Designing a nanobody against a DUF1883 protein

The target is a DUF1883 domain-containing protein from Sphingobacterium, possibly a single domain of it. The binding site is mostly helical, with a short stretch of strand.

Target sequence: MCSLRTLSQIGETLVTQAACCGVIHIWHNNLILRLSITGLRNFSKFLNGILFEADCVEFPSGEWKVIIDTPSPEIRFAMEQNEFSDFKHAVQQALLMHEVYVIMEN

Starting nanobody: EVQLVESGGGTVQPGGSLRLSCEVSGTISSNAALGWDRQAPGKQRELVATILLTGRIAYADSVKGRFAISRDKDKNTVYLEMNNLKPEDTAVYYCDVFQLDPRTGGILNSWGQGTQVTVSS

This is the structural model for those sequences.
């Protein structure tokens, strides 16, 4: 059985890495994204390029959310400001903790 | 630019304790990790403890259960409590910062000048 280690947990976002293969899972509410470490790094850069106030759209209920593409073109996230902030920070912290663990386990 | 100044090193007998301090000045990002490395003579540098600004902590197996890292946000200071010290803990201890570069996804690392810890009978 492949053990998981937690890279970050902020709000409704948990990022884990499988010890056996290095696969990254981003657990966000009811969705799980599966990424390589390189994919996570690219996703972090992608998220850093999103400016909530410039990129948000108004939903019919009056809520303002950003739309975030996933690797599956049929599925996108829609996040309000605090949710997006937590999500982005969780991804960024996951990259940092990955490097910390690599250094410590060398 | 960040500056890190270590203090609290010294000589103790096996089984003794020391508390290291690191004063952090300058600007660090909200997604940084602060930590302690050590390097013994003739050995590779080893990251022994880290604390993220969010409070998440990691330890190397060699010090787990004996060392405790903590942070005082008001004083902008990071501590390493070292207990049950052993001769193999003899090293220069460096305070580190790791910062994510969000543009590249890479990690930037800075450290201070170090403080000597010697464990000998």
């Amino acid at each position: 059985m492949c053990s998981l280690r937690t890279l970050s947990q902020i709000g409704e976002t948990l990022v884990t890495q499988a010890a056996c293969c290095g696969v990254i899972h981003i657990w966000h509410n009811n969705l799980i994204l599966r990424l390589s470490i390189t994919g996570l790094r690219n996703f972090s850069k992608f998220l850093n390029g999103i400016l909530f106030e410039a990129d948000c759209v108004e939903f019919p209920s009056g809520e303002w959310k950003v739309i975030i593409d996933t690797p599956s073109p049929e599925i996108r996230f829609a996040m309000e400001q605090n949710e997006f902030s937590d999500f982005k920070h969780a991804v960024q912290q996951a990259l940092l903790m990955h490097e910390v663990y690599v250094i410590m386990e060398n | 630019e960040v500056q890190l100044v270590e203090s609290g090193g010294g000589t103790v007998q096996p089984g003794g304790s020391l508390r290291l301090s690191c004063e952090v000045s300058g600007t660090i990002s909200s997604n940084a990790a602060l930590g302690w490395d050590r390097q013994a003579p003739g050995k590779q540098r080893e990251l022994v403890a880290t604390i993220l600004l969010t409070g998440r902590i990691a330890y190397a197996d060699s010090v787990k259960g004996r060392f405790a890292i903590s942070r005082d946000k008001d004083k902008n200071t990071v501590y390493l409590e070292m207990n049950n010290l052993k001769p193999e803990d003899t090293a220069v201890y460096y305070c580190d910062v790791f910062q994510l570069d969000p543009r590249t996804g890479g990690i930037l690392n800075s450290w201070g000048q170090g403080t000597q810890v010697t464990v000998s009978s």

All structures and binding effects here are computed; none come from measurements. Numbering is sequential along each chain, with no antibody scheme. Swapped residues belong to the binder, and the residues they contact belong to the target. Each mutant is built on and compared with the current lead, initially the starting nanobody.

Mutant 1. Problem: CDR2 Tyr59 grazes target Met104, and CDR3 Leu100 rests on Gln92 and Leu95. What is the predicted effect of Y59P/L100F on binding? Solution: Negative. The mutant cannot be placed reliably on the target. Proline may distort the backbone, or phenylalanine may be too bulky, but the two cannot be separated.

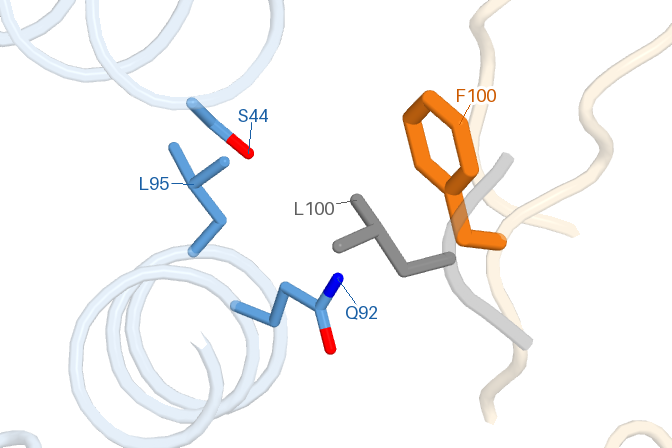
L100F near target Ser44, Gln92 and Leu95, with the old side chain gray, the new one orange and target residues blue. Throughout, dashed lines are the polar contacts of just the one model drawn; the text goes by what most predictions agree on, which may be fewer bonds.

Mutant 2. Problem: CDR2 Ala58 sits against target Met104. Is A58P expected to leave binding intact? Solution: No, it impairs predicted binding, and no dependable pose emerges. Proline lacks a backbone NH and may disturb the local fold.

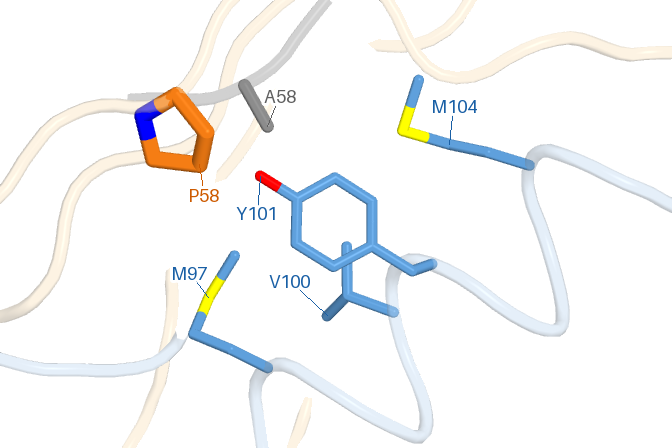
A58P near target Met97, Val100, Tyr101 and Met104.

Mutant 3. Problem: CDR1 Ala32 just brushes target Leu96. Say whether A32S raises predicted binding. Solution: It does, and this becomes the current lead. Ser32 only skims Gln93 and Leu96, but the backbone of binder Ser30 now hydrogen-bonds to target Gln93, and binder Ala58 reaches target Tyr101. The benefit may be indirect, through a slightly reseated loop.

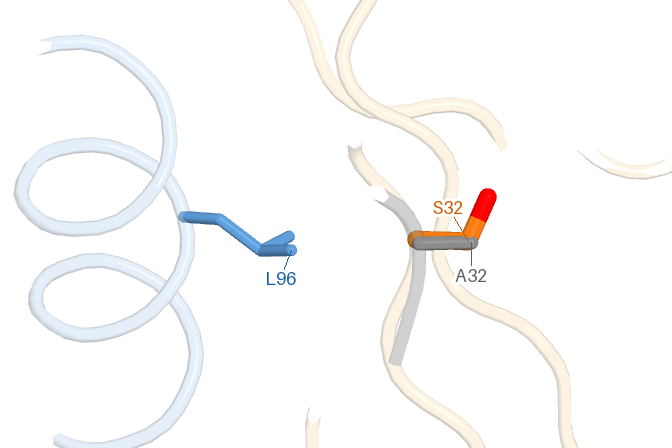
A32S beside target Leu96.

Mutant 4. Problem: CDR2 Thr50 lies against target Val100 and Met104. Classify the modelled effect of T50W on affinity: enhancing, neutral or detrimental? Solution: Strongly detrimental. No reliable pose remains, probably because the large indole cannot fit where threonine meets the helix.

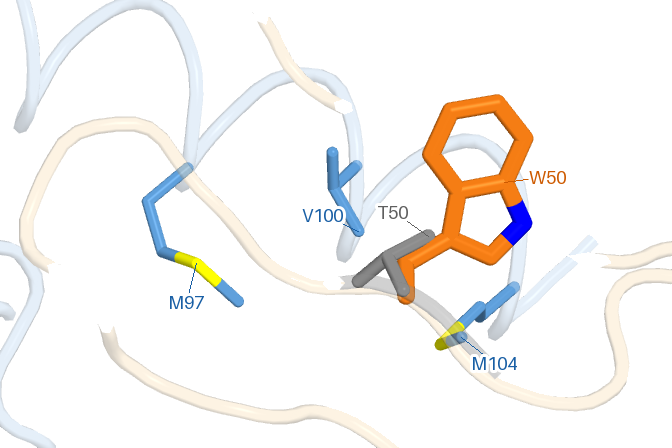
T50W laid onto the earlier design's pose, near target Met97, Val100 and Met104.

Mutant 5. Problem: CDR3 Pro102 leans on target Asn48. Characterise the predicted binding outcome of P102T. Solution: Essentially unchanged binding, so the swap is not kept. Thr102 hydrogen-bonds to Asn48 and also touches Gln92, while binder Ala58 loses target Tyr101. The gains may simply be too small to matter.

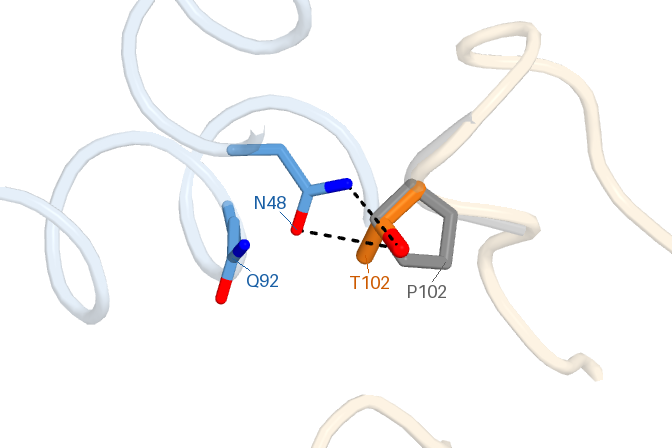
P102T beside target Asn48 and Gln92.

Mutant 6. Problem: In CDR3, Phe98 contacts target Ile103, and Gly105 grazes Arg41, Lys45 and Leu95. What is the predicted effect of F98L/G105A? Solution: Positive, and both swaps enter the current lead. Leu98 keeps Ile103 and Ala105 settles against Arg41 and Lys45, though binder Ala58 loses target Tyr101. The added methyl may fill space along those long side chains, but neither swap is tested alone.

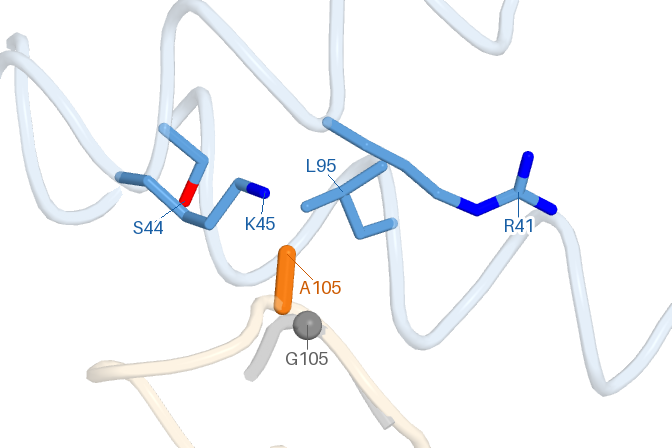
G105A near target Arg41, Ser44, Lys45 and Leu95.

Mutant 7. Problem: Ala58 touches target Met104, while CDR3 Arg103 skims Lys45 and Asn48. Is A58G/R103Y expected to leave binding intact? Solution: No, predicted binding falls sharply. Gly58 makes no lasting contact, and Tyr103 stays as marginal as the arginine. Losing the methyl against Met104 is a plausible cause, though the tyrosine may contribute.

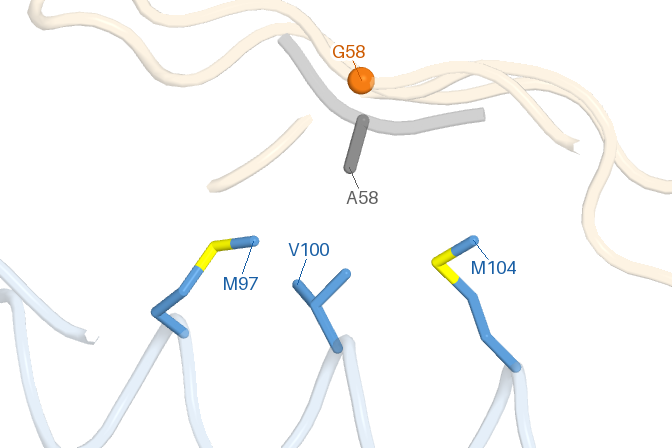
A58G near target Met97, Val100 and Met104.

Mutant 8. Problem: Ser32 brushes target Leu96. CDR2 Arg56 lies on Met97 and hydrogen-bonds to Tyr101 and the backbone of Thr6 and Leu7. Say whether S32L/R56Y raises predicted binding. Solution: It doesn't; it lowers it greatly. Leu32 only grazes Gln93 and Leu96. Tyr56 keeps Met97 and the Tyr101 bond but loses both backbone bonds, which suit arginine's long reach and multiple donors. That loss may matter, as may bulk at position 32.

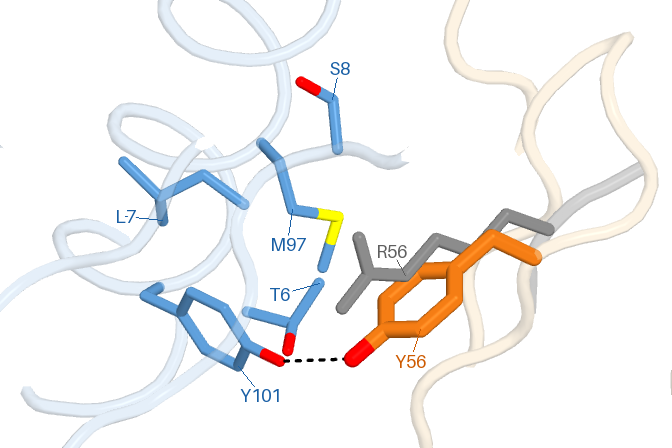
R56Y near target Thr6, Leu7, Ser8, Met97 and Tyr101.

Mutant 9. Problem: CDR3 Ile107 rests on target Leu96 and Glu99. Is the modelled effect of I107V on affinity enhancing, neutral or detrimental? Solution: Neutral, and the current lead stands. The shorter valine holds Glu99 but loses Leu96, apparently at little cost.

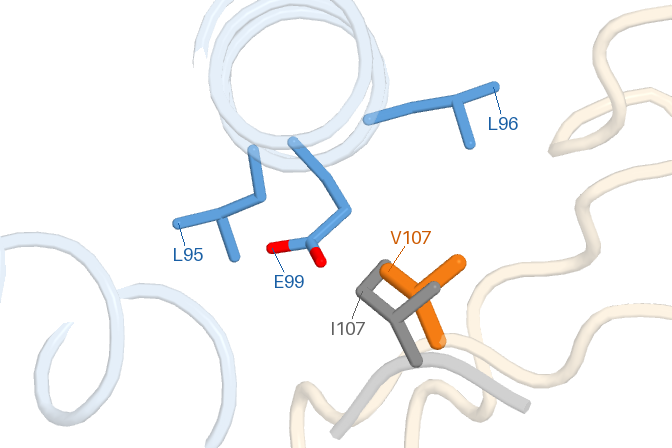
I107V near target Leu95, Leu96 and Glu99.

Mutant 10. Problem: CDR2 Thr54 touches and hydrogen-bonds to target Gln93. Characterise the predicted binding outcome of T54P. Solution: Impaired binding. Pro54 has no persistent contact, and Gln93 trades its bond to the backbone of binder Ser30 for one to binder Leu53. Proline probably reshapes the turn as well as removing the hydroxyl.

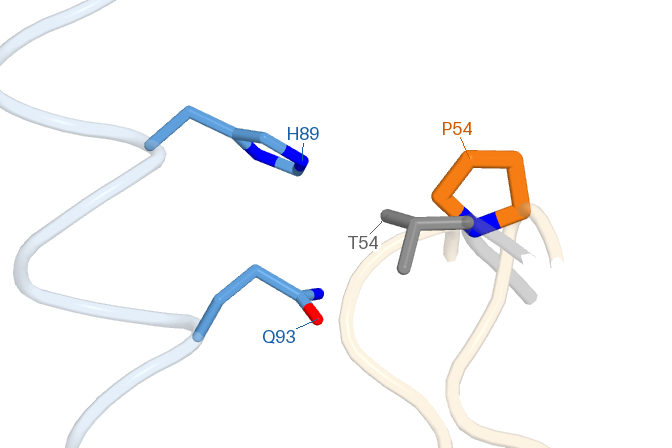
T54P near target His89 and Gln93.

Mutant 11. Problem: Pro102 makes a backbone hydrogen bond to target Asn48, and CDR3 Gly106 has no stable contact. What is the predicted effect of P102T/G106Y? Solution: Positive, and both swaps are kept. Thr102 retains the bond, and Tyr106 lies against Arg41. Binder Leu47 and Leu98 gain target Val100, while binder Asn31 loses its bond to target Gln92. Since P102T was neutral earlier, the likelier contributor is tyrosine, whose ring pairs well with arginine.

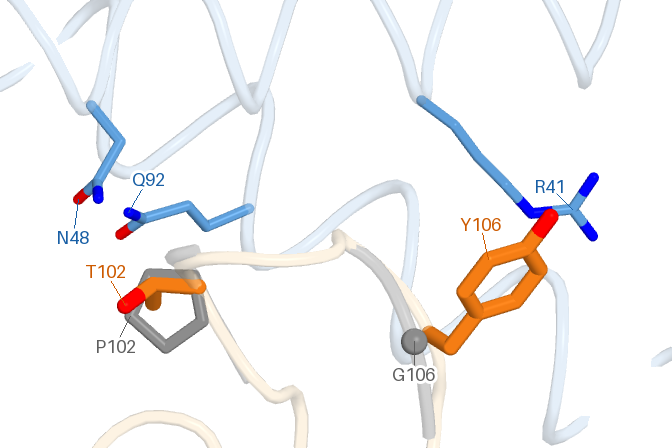
P102T/G106Y near target Arg41, Asn48 and Gln92.

Mutant 12. Problem: Arg56 still engages target Thr6, Leu7, Met97 and Tyr101, and Ala105 contacts Arg41 and Lys45. Is R56A/A105F expected to leave binding intact? Solution: No, predicted binding is badly impaired. Ala56 merely brushes Met97, with every hydrogen bond gone. Phe105 adds Ser44, Asn48 and a backbone bond to Arg41. Losing arginine's network probably outweighs these additions, though phenylalanine could also crowd the site.

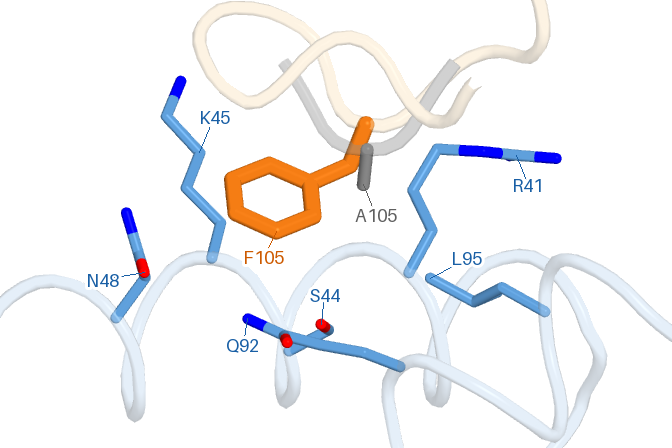
A105F near target Arg41, Ser44, Lys45, Asn48, Gln92 and Leu95.

Mutant 13. Problem: Thr54 now only grazes target Gln93, and Leu98 touches Val100 and Ile103. Say whether T54M/L98M raises predicted binding. Solution: It doesn't; binding is about flat, and neither swap is kept. Met54 reaches Ile10, His89 and Gln93, and Met98 adds Glu99. Binder Arg56, however, loses its bonds to the target backbone, so gains and losses may cancel.

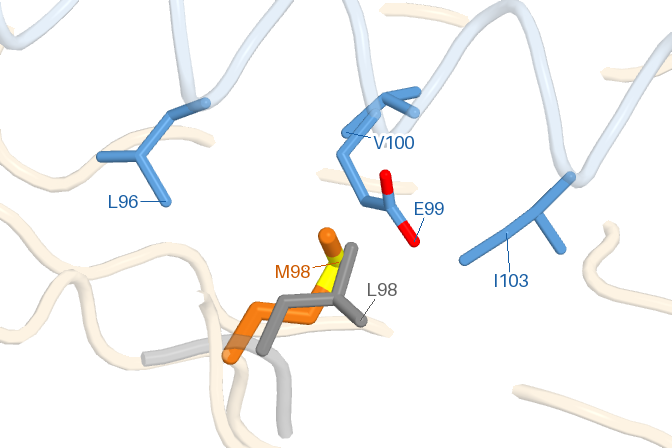
L98M near target Leu96, Glu99, Val100 and Ile103.

Mutant 14. Problem: Ser32 lightly touches target Leu96. Classify the modelled effect of S32Y on affinity: enhancing, neutral or detrimental? Solution: Detrimental. Tyr32 still only skims Leu96. Binder Ala33 and Leu52 lose that residue, although binder Leu100 gains it, and binder Arg56 loses its bond to target Thr6. The ring seems to displace its neighbours without adding useful contact.

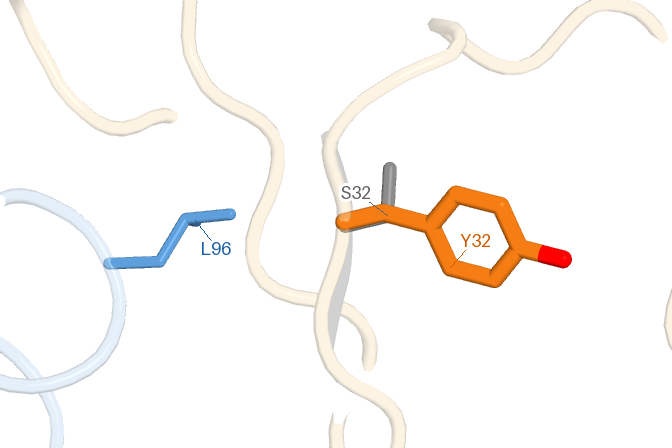
S32Y beside target Leu96.

Mutant 15. Problem: Ile107 still contacts target Leu96 and Glu99. Characterise the predicted binding outcome of I107V in the current lead, which now carries P102T/G106Y. Solution: Improved binding, and the swap is kept. This time valine holds both partners. Binder Asn31 regains its bond to target Gln92, while binder Leu47 loses target Val100. The altered loop may seat valine better, though the contacts do not clearly explain the gain.

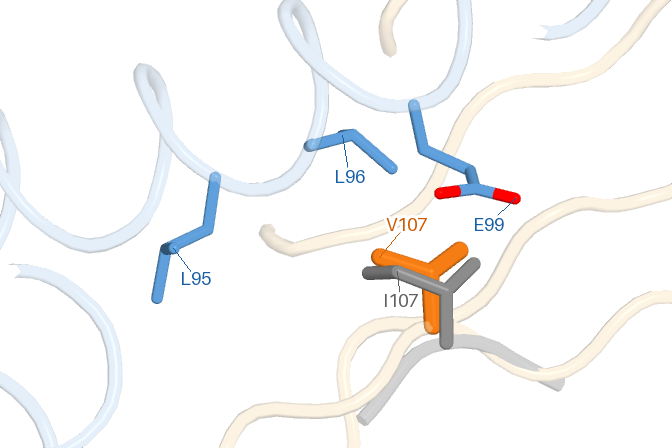
I107V near target Leu95, Leu96 and Glu99.

Mutant 16. Problem: CDR1 Asn31 hydrogen-bonds to target Gln92 and Gln93, and Thr50 touches Val100 and Met104. What is the predicted effect of N31L/T50P? Solution: Neutral, so the current lead stays. Leu31 rests against both glutamines without hydrogen bonds, and compact Pro50 keeps threonine's partners. Both swaps seem tolerated, though opposite effects could be cancelling.

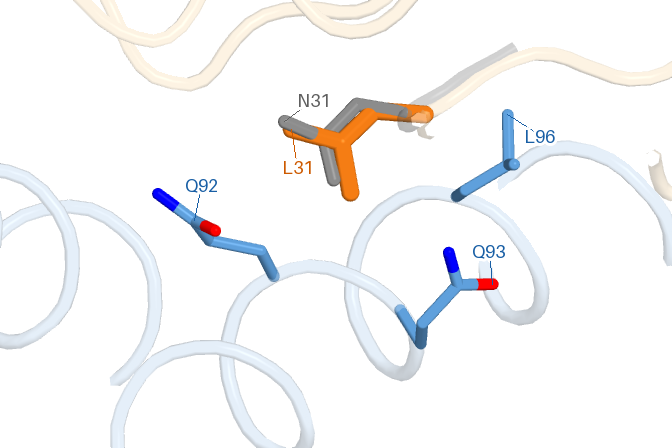
N31L near target Gln92, Gln93 and Leu96.

Mutant 17. Problem: Asn31 bonds to target Gln92 and Gln93, and CDR3 Asn109 grazes Ile103. Is N31V/N109R expected to leave binding intact? Solution: Yes, and it improves predicted binding, so both swaps are kept. Val31 contacts both glutamines and Leu96, and Arg109 lies against Ile103, while binder Thr50 loses target Met104. Extra nonpolar contact may explain the gain, but neither swap can claim it alone.

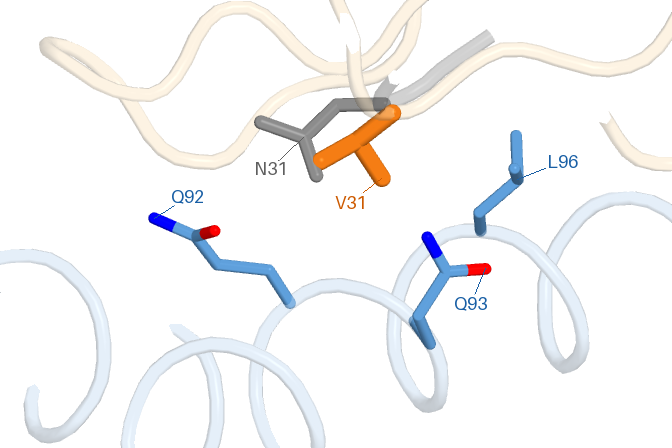
N31V near target Gln92, Gln93 and Leu96.

Mutant 17 is the best design overall, carrying N31V/A32S/F98L/P102T/G105A/G106Y/V107 in place of Ile107, plus N109R. It is predicted to bind far better than the starting nanobody, with a confidently modelled interface.

Final nanobody: EVQLVESGGGTVQPGGSLRLSCEVSGTISSVSALGWDRQAPGKQRELVATILLTGRIAYADSVKGRFAISRDKDKNTVYLEMNNLKPEDTAVYYCDVLQLDTRTAYVLRSWGQGTQVTVSS

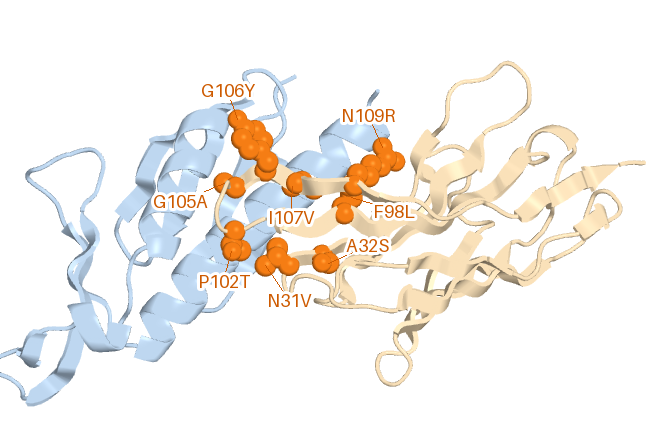
The final complex, with the target pale blue, the binder pale orange and side chains that differ from the start as orange spheres.

The predictions favor small to medium, largely nonpolar side chains along the target helix from Gln92 to Met104. Binder Val31, Ala33, Leu52 and Val107 surround target Leu96, and binder Leu100 covers target Gln92 and Leu95. Further along, binder Leu47, Thr50, Ala58, Leu98 and the long chain of Arg109 cover target Val100, Ile103 and Met104.

At one edge, they favor arginine at binder position 56, bonding to target Tyr101 and the backbone of Thr6 and Leu7. Both mutants replacing it fare much worse, although each carries a second swap. On the other helix, they favor binder Ala105 and Tyr106 against target Arg41, with binder Thr102 making a backbone bond to target Asn48.

In the binder, they favor serine at 32 and disfavor bulk at 32 or 50, proline at 54 or 58, and probably glycine at 58. Added contacts alone do not ensure better predicted binding, and a swap that is neutral in one lead can help in another.